# Mutating a helical minibinder against a MarR family regulator

The target is a MarR family transcriptional regulator from Acetobacteraceae: MTRPRKTPFLPEFRLEDSPFYWMGRISSMHGLKAERALKRAGVDNSQWKVLSALSQRDMSSLSQLMDAAILKQSTLTKVIQRMAADGLVHVATSQDDGRAIHITITDQGRATLERLRPEIARIFSFVFDDLSDSEMDALNARLRMIFEQLQRF

The starting binder is a 90-residue miniprotein: SLEEELERLKEKYRELSILFVEVVNEMTAISKEIKEFLENGGDPNSEEYQELLKKYNQLEERLDEIADEMDDVDVDMEALEEAIAEFAGQ

Predicted complex (target, then binder):
């Protein structure tokens, strides 16, 4: 026999009963722990998200990066301009219709990401040392389901 | 017609996209000049450096205007696409 799920409508519901509370704290703390490595590499968190997304594709449109980094267009535009000015990315229009702005990572951008990789990997290994591969897969599947439900809202 | 207005907005977005890339590329070139100037021992209080910085800041303002206009056009295109789909009823 299972207990009824606590919901925010109940007076006994606490902040830590919500997974969103923990997701927010995890995201913020992860950013703080990575901050020193990002600063040494000369990038901020938004630029790191963009570099990471670009490393997964040969070329990304502006809309693809907005989705991957979960950034508003106005914010992403400023991030991209600064990254282009620092030589981390190239920006061009698509030849197909001229409407799409396409962004590609440069060799300098890849080198920056590779300098970050061992620092970020140390944080990952420390935090997830006790999880098996199957436990990690299950966690990721659940998080993906939650994300997809939020997208439908 | 709604479709004619949508095509007009698509053309405007295309024009803005070209301007966006041109401004970003010009700002990138100026950023490279600034970096080289400082690496060669240039004085950040010199008139030469201040002129480069002024040009960069002017382009940054221009880029913000282009990006804001692109956002406005994109919102209008989404609204028209929704209206067209709704009137198609189907």
């Amino acid at each position: 026999m299972t207990r009824p799920r606590k919901t925010p409508f109940l007076p006994e519901f606490r902040l830590e009963d919500s997974p969103f509370y923990w997701m927010g704290r995890i995201s913020s703390m992860h950013g703080l722990k990575a901050e020193r490595a990002l600063k040494r590499a000369g990038v901020d968190n938004s630029q790191w998200k963009v570099l990471s997304a670009l490393s997964q594709r040969d070329m990304s449109s502006l809309s693809q990066l907005m989705d991957a980094a979960i950034l508003k267009q106005s914010t992403l535009t400023k991030v991209i301009q600064r990254m282009a000015a620092d030589g981390l990315v190239h920006v061009a229009t698509s030849q197909d219709d001229g409407r799409a702005i396409h962004i590609t990572i440069t060799d300098q951008g890849r080198a920056t990401l590779e300098r970050l990789r061992p620092e970020i990997a140390r944080i990952f290994s420390f935090v997830f040392d006790d999880l098996s591969d199957s436990e990690m897969d299950a966690l990721n599947a659940r998080l993906r389901m939650i994300f997809e439900q939020l997208q439908r809202f | 017609s709604l479709e004619e207005e949508l095509e007009r907005l698509k053309e405007k977005y295309r024009e803005l996209s070209i301007l966006f890339v041109e401004v970003v590329n010009e700002m990138t070139a100026i950023s490279k000049e600034i970096k080289e100037f400082l690496e060669n021992g240039g004085d950040p209080n010199s008139e030469e450096y201040q002129e480069l910085l002024k040009k960069y800041n002017q382009l940054e303002e221009r880029l913000d205007e282009i990006a804001d206009e692109m956002d406005d056009v994109d919102v209008d295109m989404e609204a028209l696409e929704e209206a067209i789909a709704e009137f198609a009823g189907q």

The site includes the target's helical residues Q73 to A85, strand residues V91 to T93 and I101, and the loop around R99. Binder helices 1 and 2 lie against it. All structures and effects here are computed predictions, with no binding measured.

Each round mutates the parent, the best design so far. Residues belong to the binder unless marked as the target's.

## Round 1

Q: On helix 1, F20 packs against target T77, V91 and I101, while K35 has no steady contact. What does F20A/K35N do?

A: Predicted affinity is lower, and the parent stays. No reliable pose emerges, probably because alanine cannot fill the ring's largely nonpolar site.

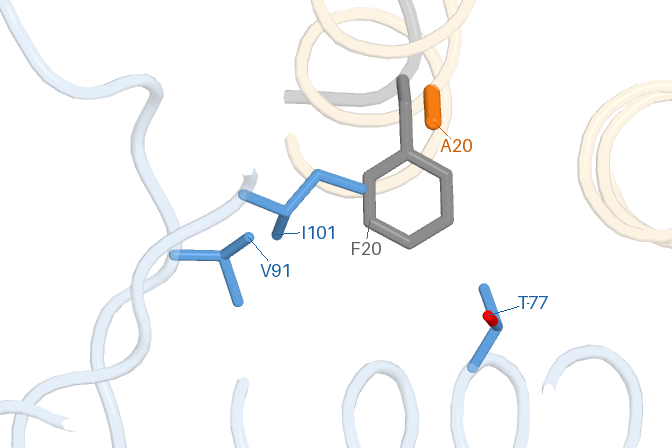
F20A beside target T77, V91 and I101, with the old side chain gray, the new one orange and target residues blue. Here and below, any dashes link polar atoms that lie close in one sampled model; some don't hold up in repeat predictions, and the text doesn't count them.

## Round 2

Q: Helix 1's T28 touches target A85 and hydrogen-bonds to the target's A84 backbone. What about F20V/T28I?

A: The pair is predicted to be deleterious and is dropped. Docking is again uncertain. Valine may be too short, and isoleucine lacks threonine's hydroxyl.

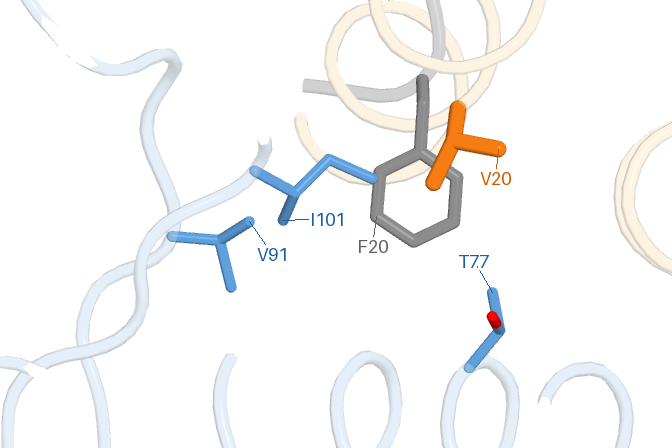
F20V with target T77, V91 and I101.

## Round 3

Q: K10 (helix 1) has no steady contact, M27 (helix 1) touches target Q81, and M70 (helix 2) touches target I101. How does K10P/M27V/M70W fare?

A: It is expected to be a weaker binder and is discarded. With no dependable pose, the cause is open: proline could disrupt the helix, or tryptophan could crowd the interface.

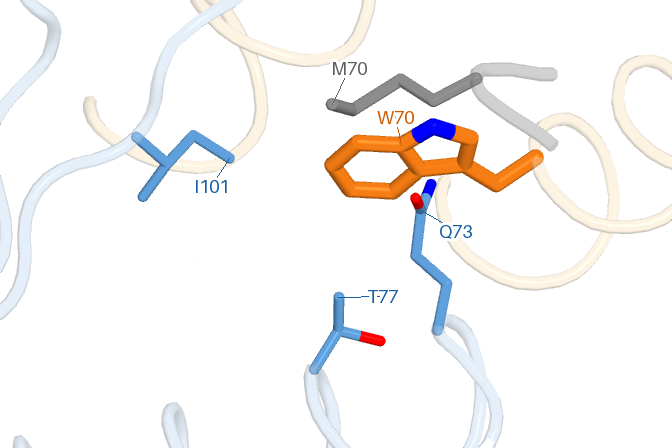
M70W with target Q73, T77 and I101.

## Round 4

Q: On helix 1, S17 rests on target I101 and I18 grazes target T93. What follows from S17N/I18V?

A: The pair is predicted to strengthen binding and becomes the parent. N17 keeps the I101 contact and hydrogen-bonds to the target's R99 backbone, perhaps through its longer reach. V18 packs against that arginine and E11 gains a salt bridge to it, although R14 now brings a like charge close. A better grip on this loop is the likely benefit.

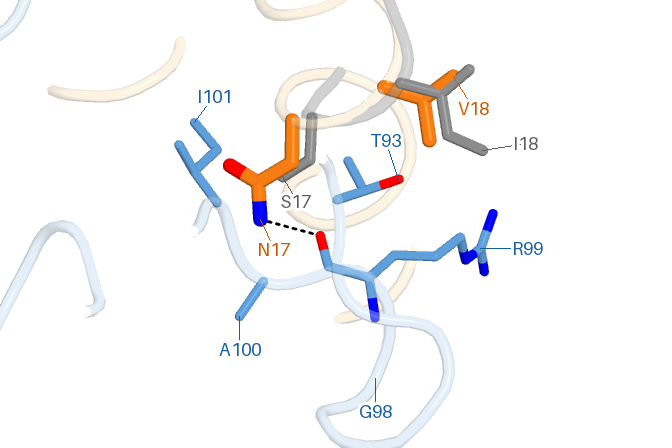
S17N/I18V with target T93 and G98 to I101.

## Round 5

Q: On helix 2, D71 hydrogen-bonds to target Q73, and A79 has no steady contact. Does D71N/A79E matter?

A: It is predicted to be neutral, so the parent stands. N71 only brushes Q73 and E79 makes no lasting contact, suggesting that the hydrogen bond contributes little.

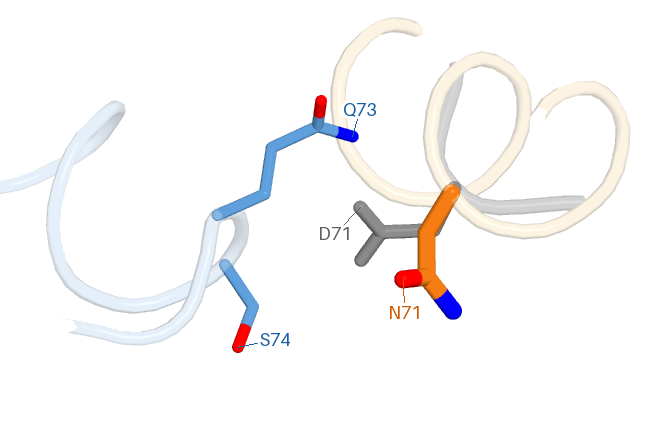
D71N with target Q73 and S74.

## Round 6

Q: Neither L53 nor K55, on helix 2, steadily touches the target. What does L53E/K55E do?

A: Predicted affinity is essentially unchanged, and the parent stays. Both glutamates remain off the interface, which probably explains the tolerance.

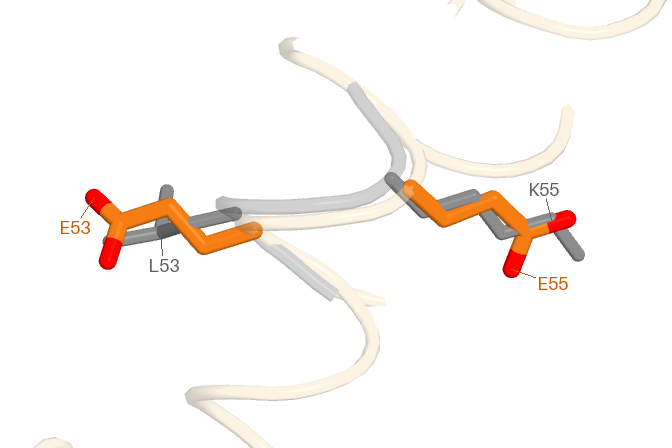
L53E/K55E, with no target residue near enough to draw.

## Round 7

Q: On helix 1, V21 packs against target V91, A92, T93 and I101, and S31 against target A85. Helix 2's Y56 hydrogen-bonds to target Q81. What about V21Y/S31Y/Y56N?

A: The predicted effect is strongly negative, and the variant is dropped. No convincing pose remains. Tyrosines may not fit where small residues lay close to the target, though Y56N could contribute too.

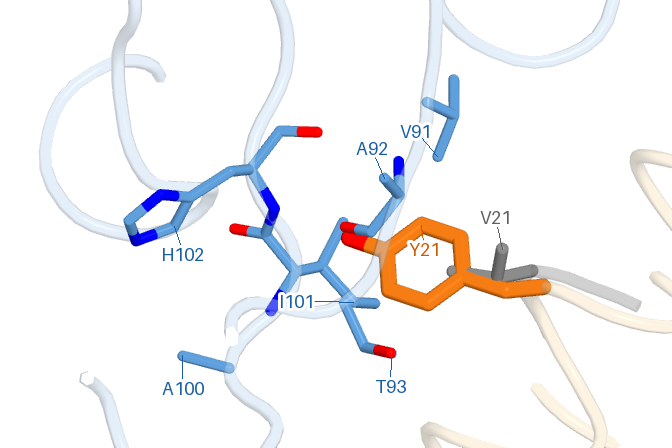
V21Y, laid onto the parent's pose, with target V91 to T93 and A100 to H102.

## Round 8

Q: On helix 1, R14 lies against target G98 and R99, while E15 has no steady contact. How does R14A/E15D fare?

A: Predicted affinity is higher, making this the new parent. A14 still packs on target R99, and D15 forms a salt bridge with it. Less repulsion and more attraction could both help, but their shares are unknown.

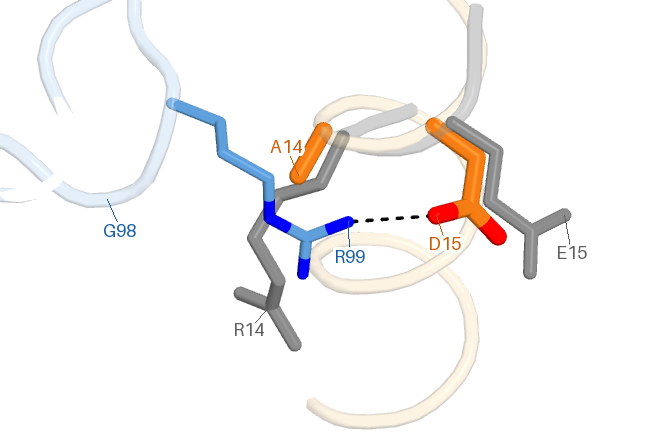
R14A/E15D with target G98 and R99.

## Round 9

Q: E11 forms a salt bridge with target R99, while M27 and helix 2's L63 pack on target Q81. What follows from E11L/M27R/L63M?

A: It is expected to be a much weaker binder and is set aside. L11 hardly reaches R99, R27 sits near target R82, and M63 still touches Q81. Y56 loses its hydrogen bond, while S31 gains one to the target's A85 backbone. The lost salt bridge and new repulsion are plausible causes.

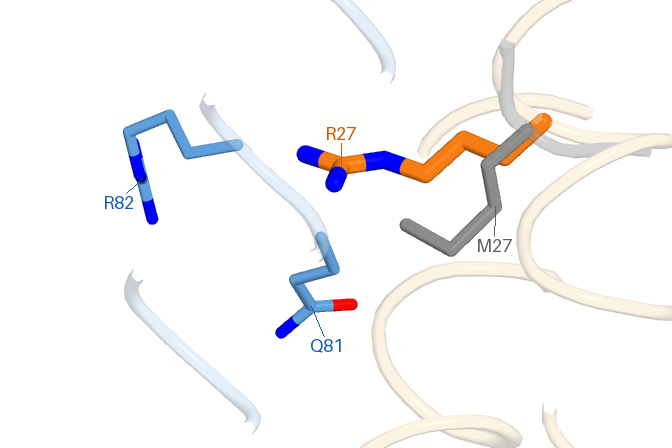
M27R with target Q81 and R82.

## Round 10

Q: A14 packs on target R99, and D71 hydrogen-bonds to target Q73. What does A14G/D71I do?

A: The predicted effect is negligible, so the parent stays. G14 scarcely touches R99, while I71 meets target L62, S63 and M66. F20 trades target T77 for L62 and V91, and Y13 loses its bond to target Q73. Gains and losses may cancel.

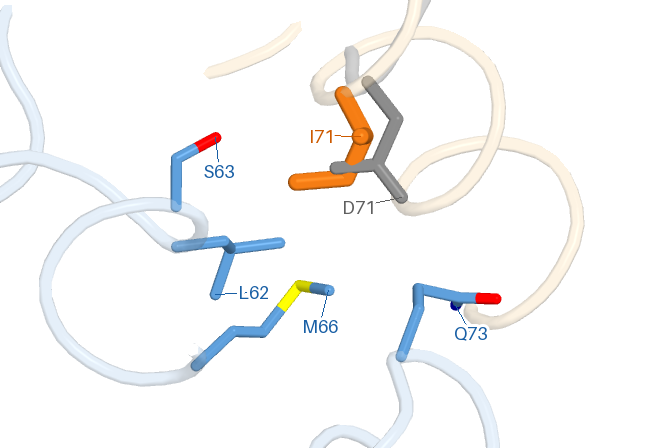
D71I with target L62, S63, M66 and Q73, the old binder laid onto the new pose.

## Round 11

Q: F20 now packs on target T77 and I101, M27 on target Q81, and M70 on target Q73. What about F20L/M27H/M70Y?

A: The set is predicted to weaken binding and is not kept. L20 retains both contacts, H27 hydrogen-bonds to Q81, and Y70 to Q73. However, Y56 and D71 lose their bonds to those glutamines, with D71 switching to target S74. The new bonds may merely replace old ones, while leucine fills less space than phenylalanine.

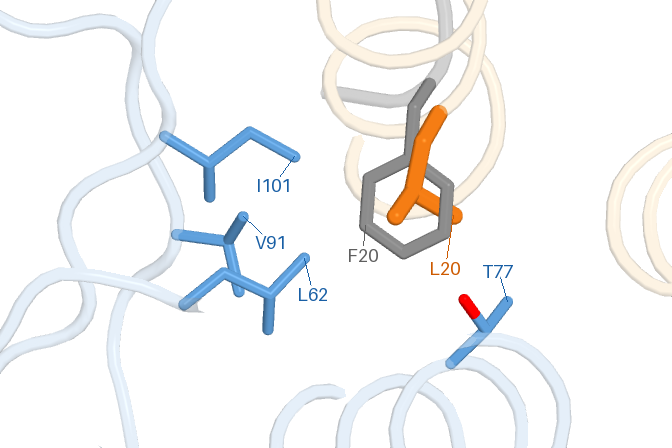
F20L with target L62, T77, V91 and I101.

## Round 12

Q: Helix 1's Y13 hydrogen-bonds to target Q73, and M27 touches target Q81. How does Y13Q/M27R fare?

A: It is predicted to be neutral, leaving the parent in place. Q13 has no steady contact, R27 hydrogen-bonds to Q81 in place of Y56, and S31 bonds to the target's A85 backbone. Arginine is tolerated here, so M27R alone seems unlikely to explain round 9.

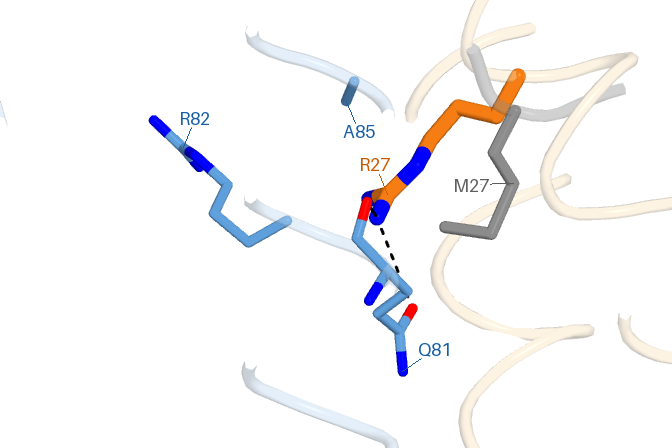
M27R with target Q81, R82 and A85.

## Round 13

Q: E11 pairs with target R99, and Y56 hydrogen-bonds to target Q81. What does E11Q/Y56F do?

A: Predicted affinity is lower, and the pair is dropped. Stripped of a charge and a hydroxyl respectively, both residues only skim their partners. Since round 12 tolerates losing Y56's bond, albeit with a replacement, the salt bridge is the likelier cost.

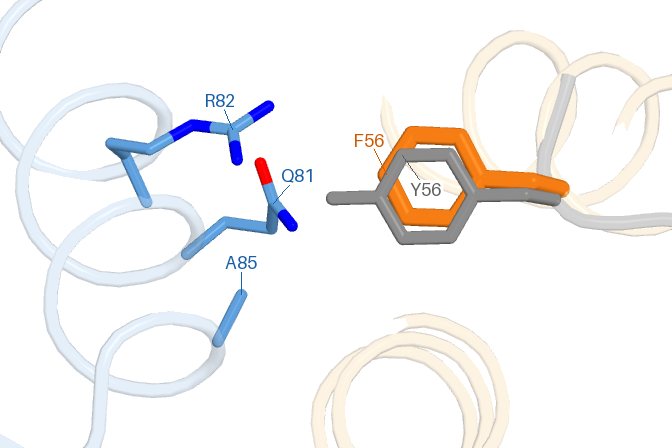
Y56F with target Q81, R82 and A85.

## Round 14

Q: F20 rests on target T77 and I101, and D71 bonds to target Q73. What follows from F20S/D71Y?

A: The pair is predicted to be highly deleterious and is discarded. The binder has no well-defined pose. Position 71 accepts other substitutions, so suspicion falls on the small, polar S20, though tyrosine's bulk may contribute.

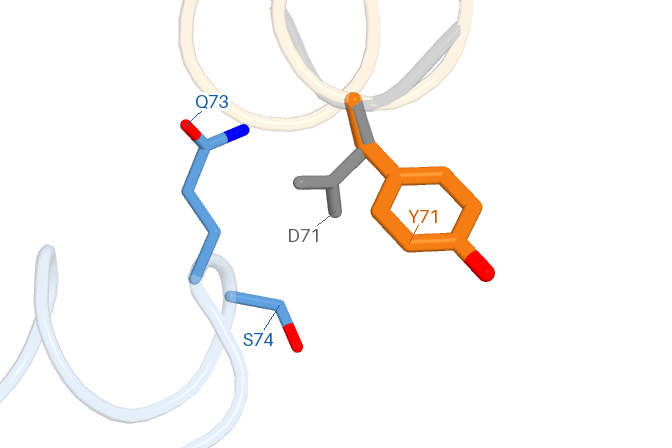
D71Y, laid onto the parent's pose, with target Q73 and S74.

## Round 15

Q: Helix 1's N25 grazes target V91, and M70 packs on target Q73. What about N25Y/M70E?

A: Predicted affinity is far lower, so the parent stays. Y25 hydrogen-bonds to the V91 backbone and E70 to Q73. Yet Y13 loses its bond to Q73, V24 leaves V91, and T28 no longer packs on target A84. The new side chains may unsettle helix 1.

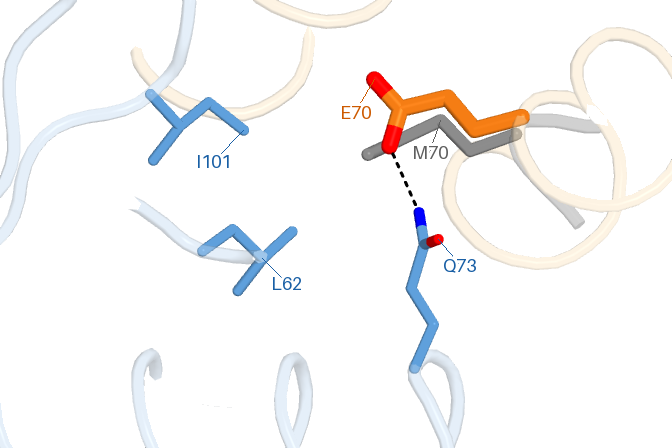
M70E with target L62, Q73 and I101.

## Round 16

Q: K35 has no steady contact. On helix 2, L63 packs on target Q81, and A67 lightly touches target Q73 and T77. How does K35R/L63F/A67T fare?

A: The set is predicted to be beneficial and is carried forward. R35 hydrogen-bonds to the target's A85 backbone, F63 covers target K78 and Q81, and T67 packs on T77. Y13, M70 and D71 add contacts around target Q73 and S74. Larger side chains probably close gaps, though none can be credited alone.

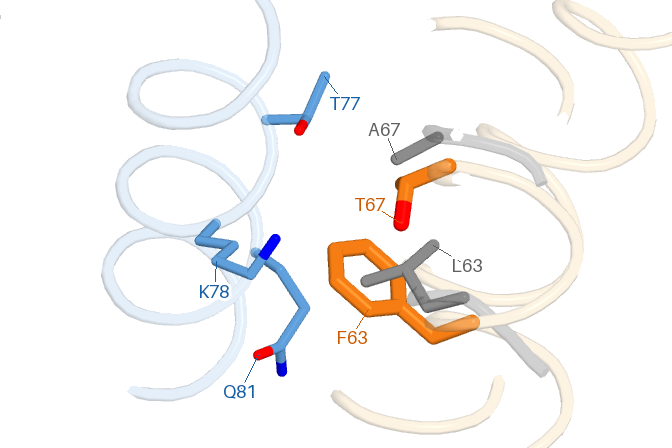
L63F/A67T with target T77, K78 and Q81.

## What this target wants

The best design carries R14A/E15D/S17N/I18V/K35R/L63F/A67T: SLEEELERLKEKYADLNVLFVEVVNEMTAISKEIREFLENGGDPNSEEYQELLKKYNQLEERFDEITDEMDDVDVDMEALEEAIAEFAGQ

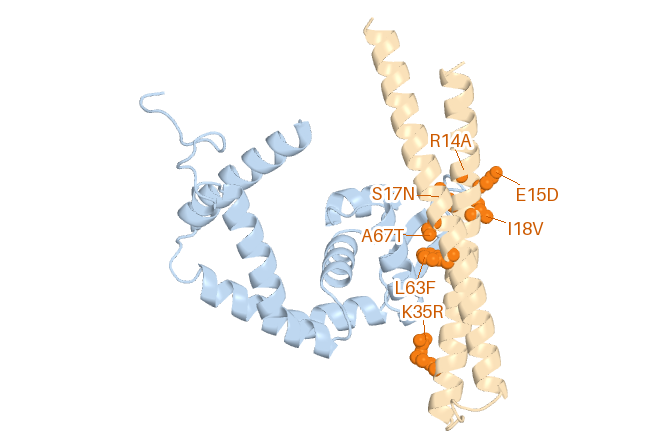
The final complex, target pale blue and binder pale orange, with side chains that differ from the start as orange spheres.

Its interface is confidently modelled, and its predicted affinity is far above the starting design's. The mutations came in groups, so individual preferences are inferences.

Around target R99, the predictions favor acids at 11 and 15, a small uncharged residue at 14, valine at 18, and asparagine at 17 to bond with the backbone. In the middle, they favor phenylalanine at 20 against target T77 and I101, with compact valines at 21 and 24 against the strand. Along the target helix, they favor T28 and R35 for backbone hydrogen bonds, F63 and T67 for packing, and a hydrogen-bond partner for target Q81, such as Y56.

They disfavor shrinking F20, removing E11's charge, placing a positive charge at 14, and putting tyrosine at 21 or 25. Every variant replacing M70 also has lower predicted affinity, whereas 53, 55 and 79, away from the interface, tolerate glutamate.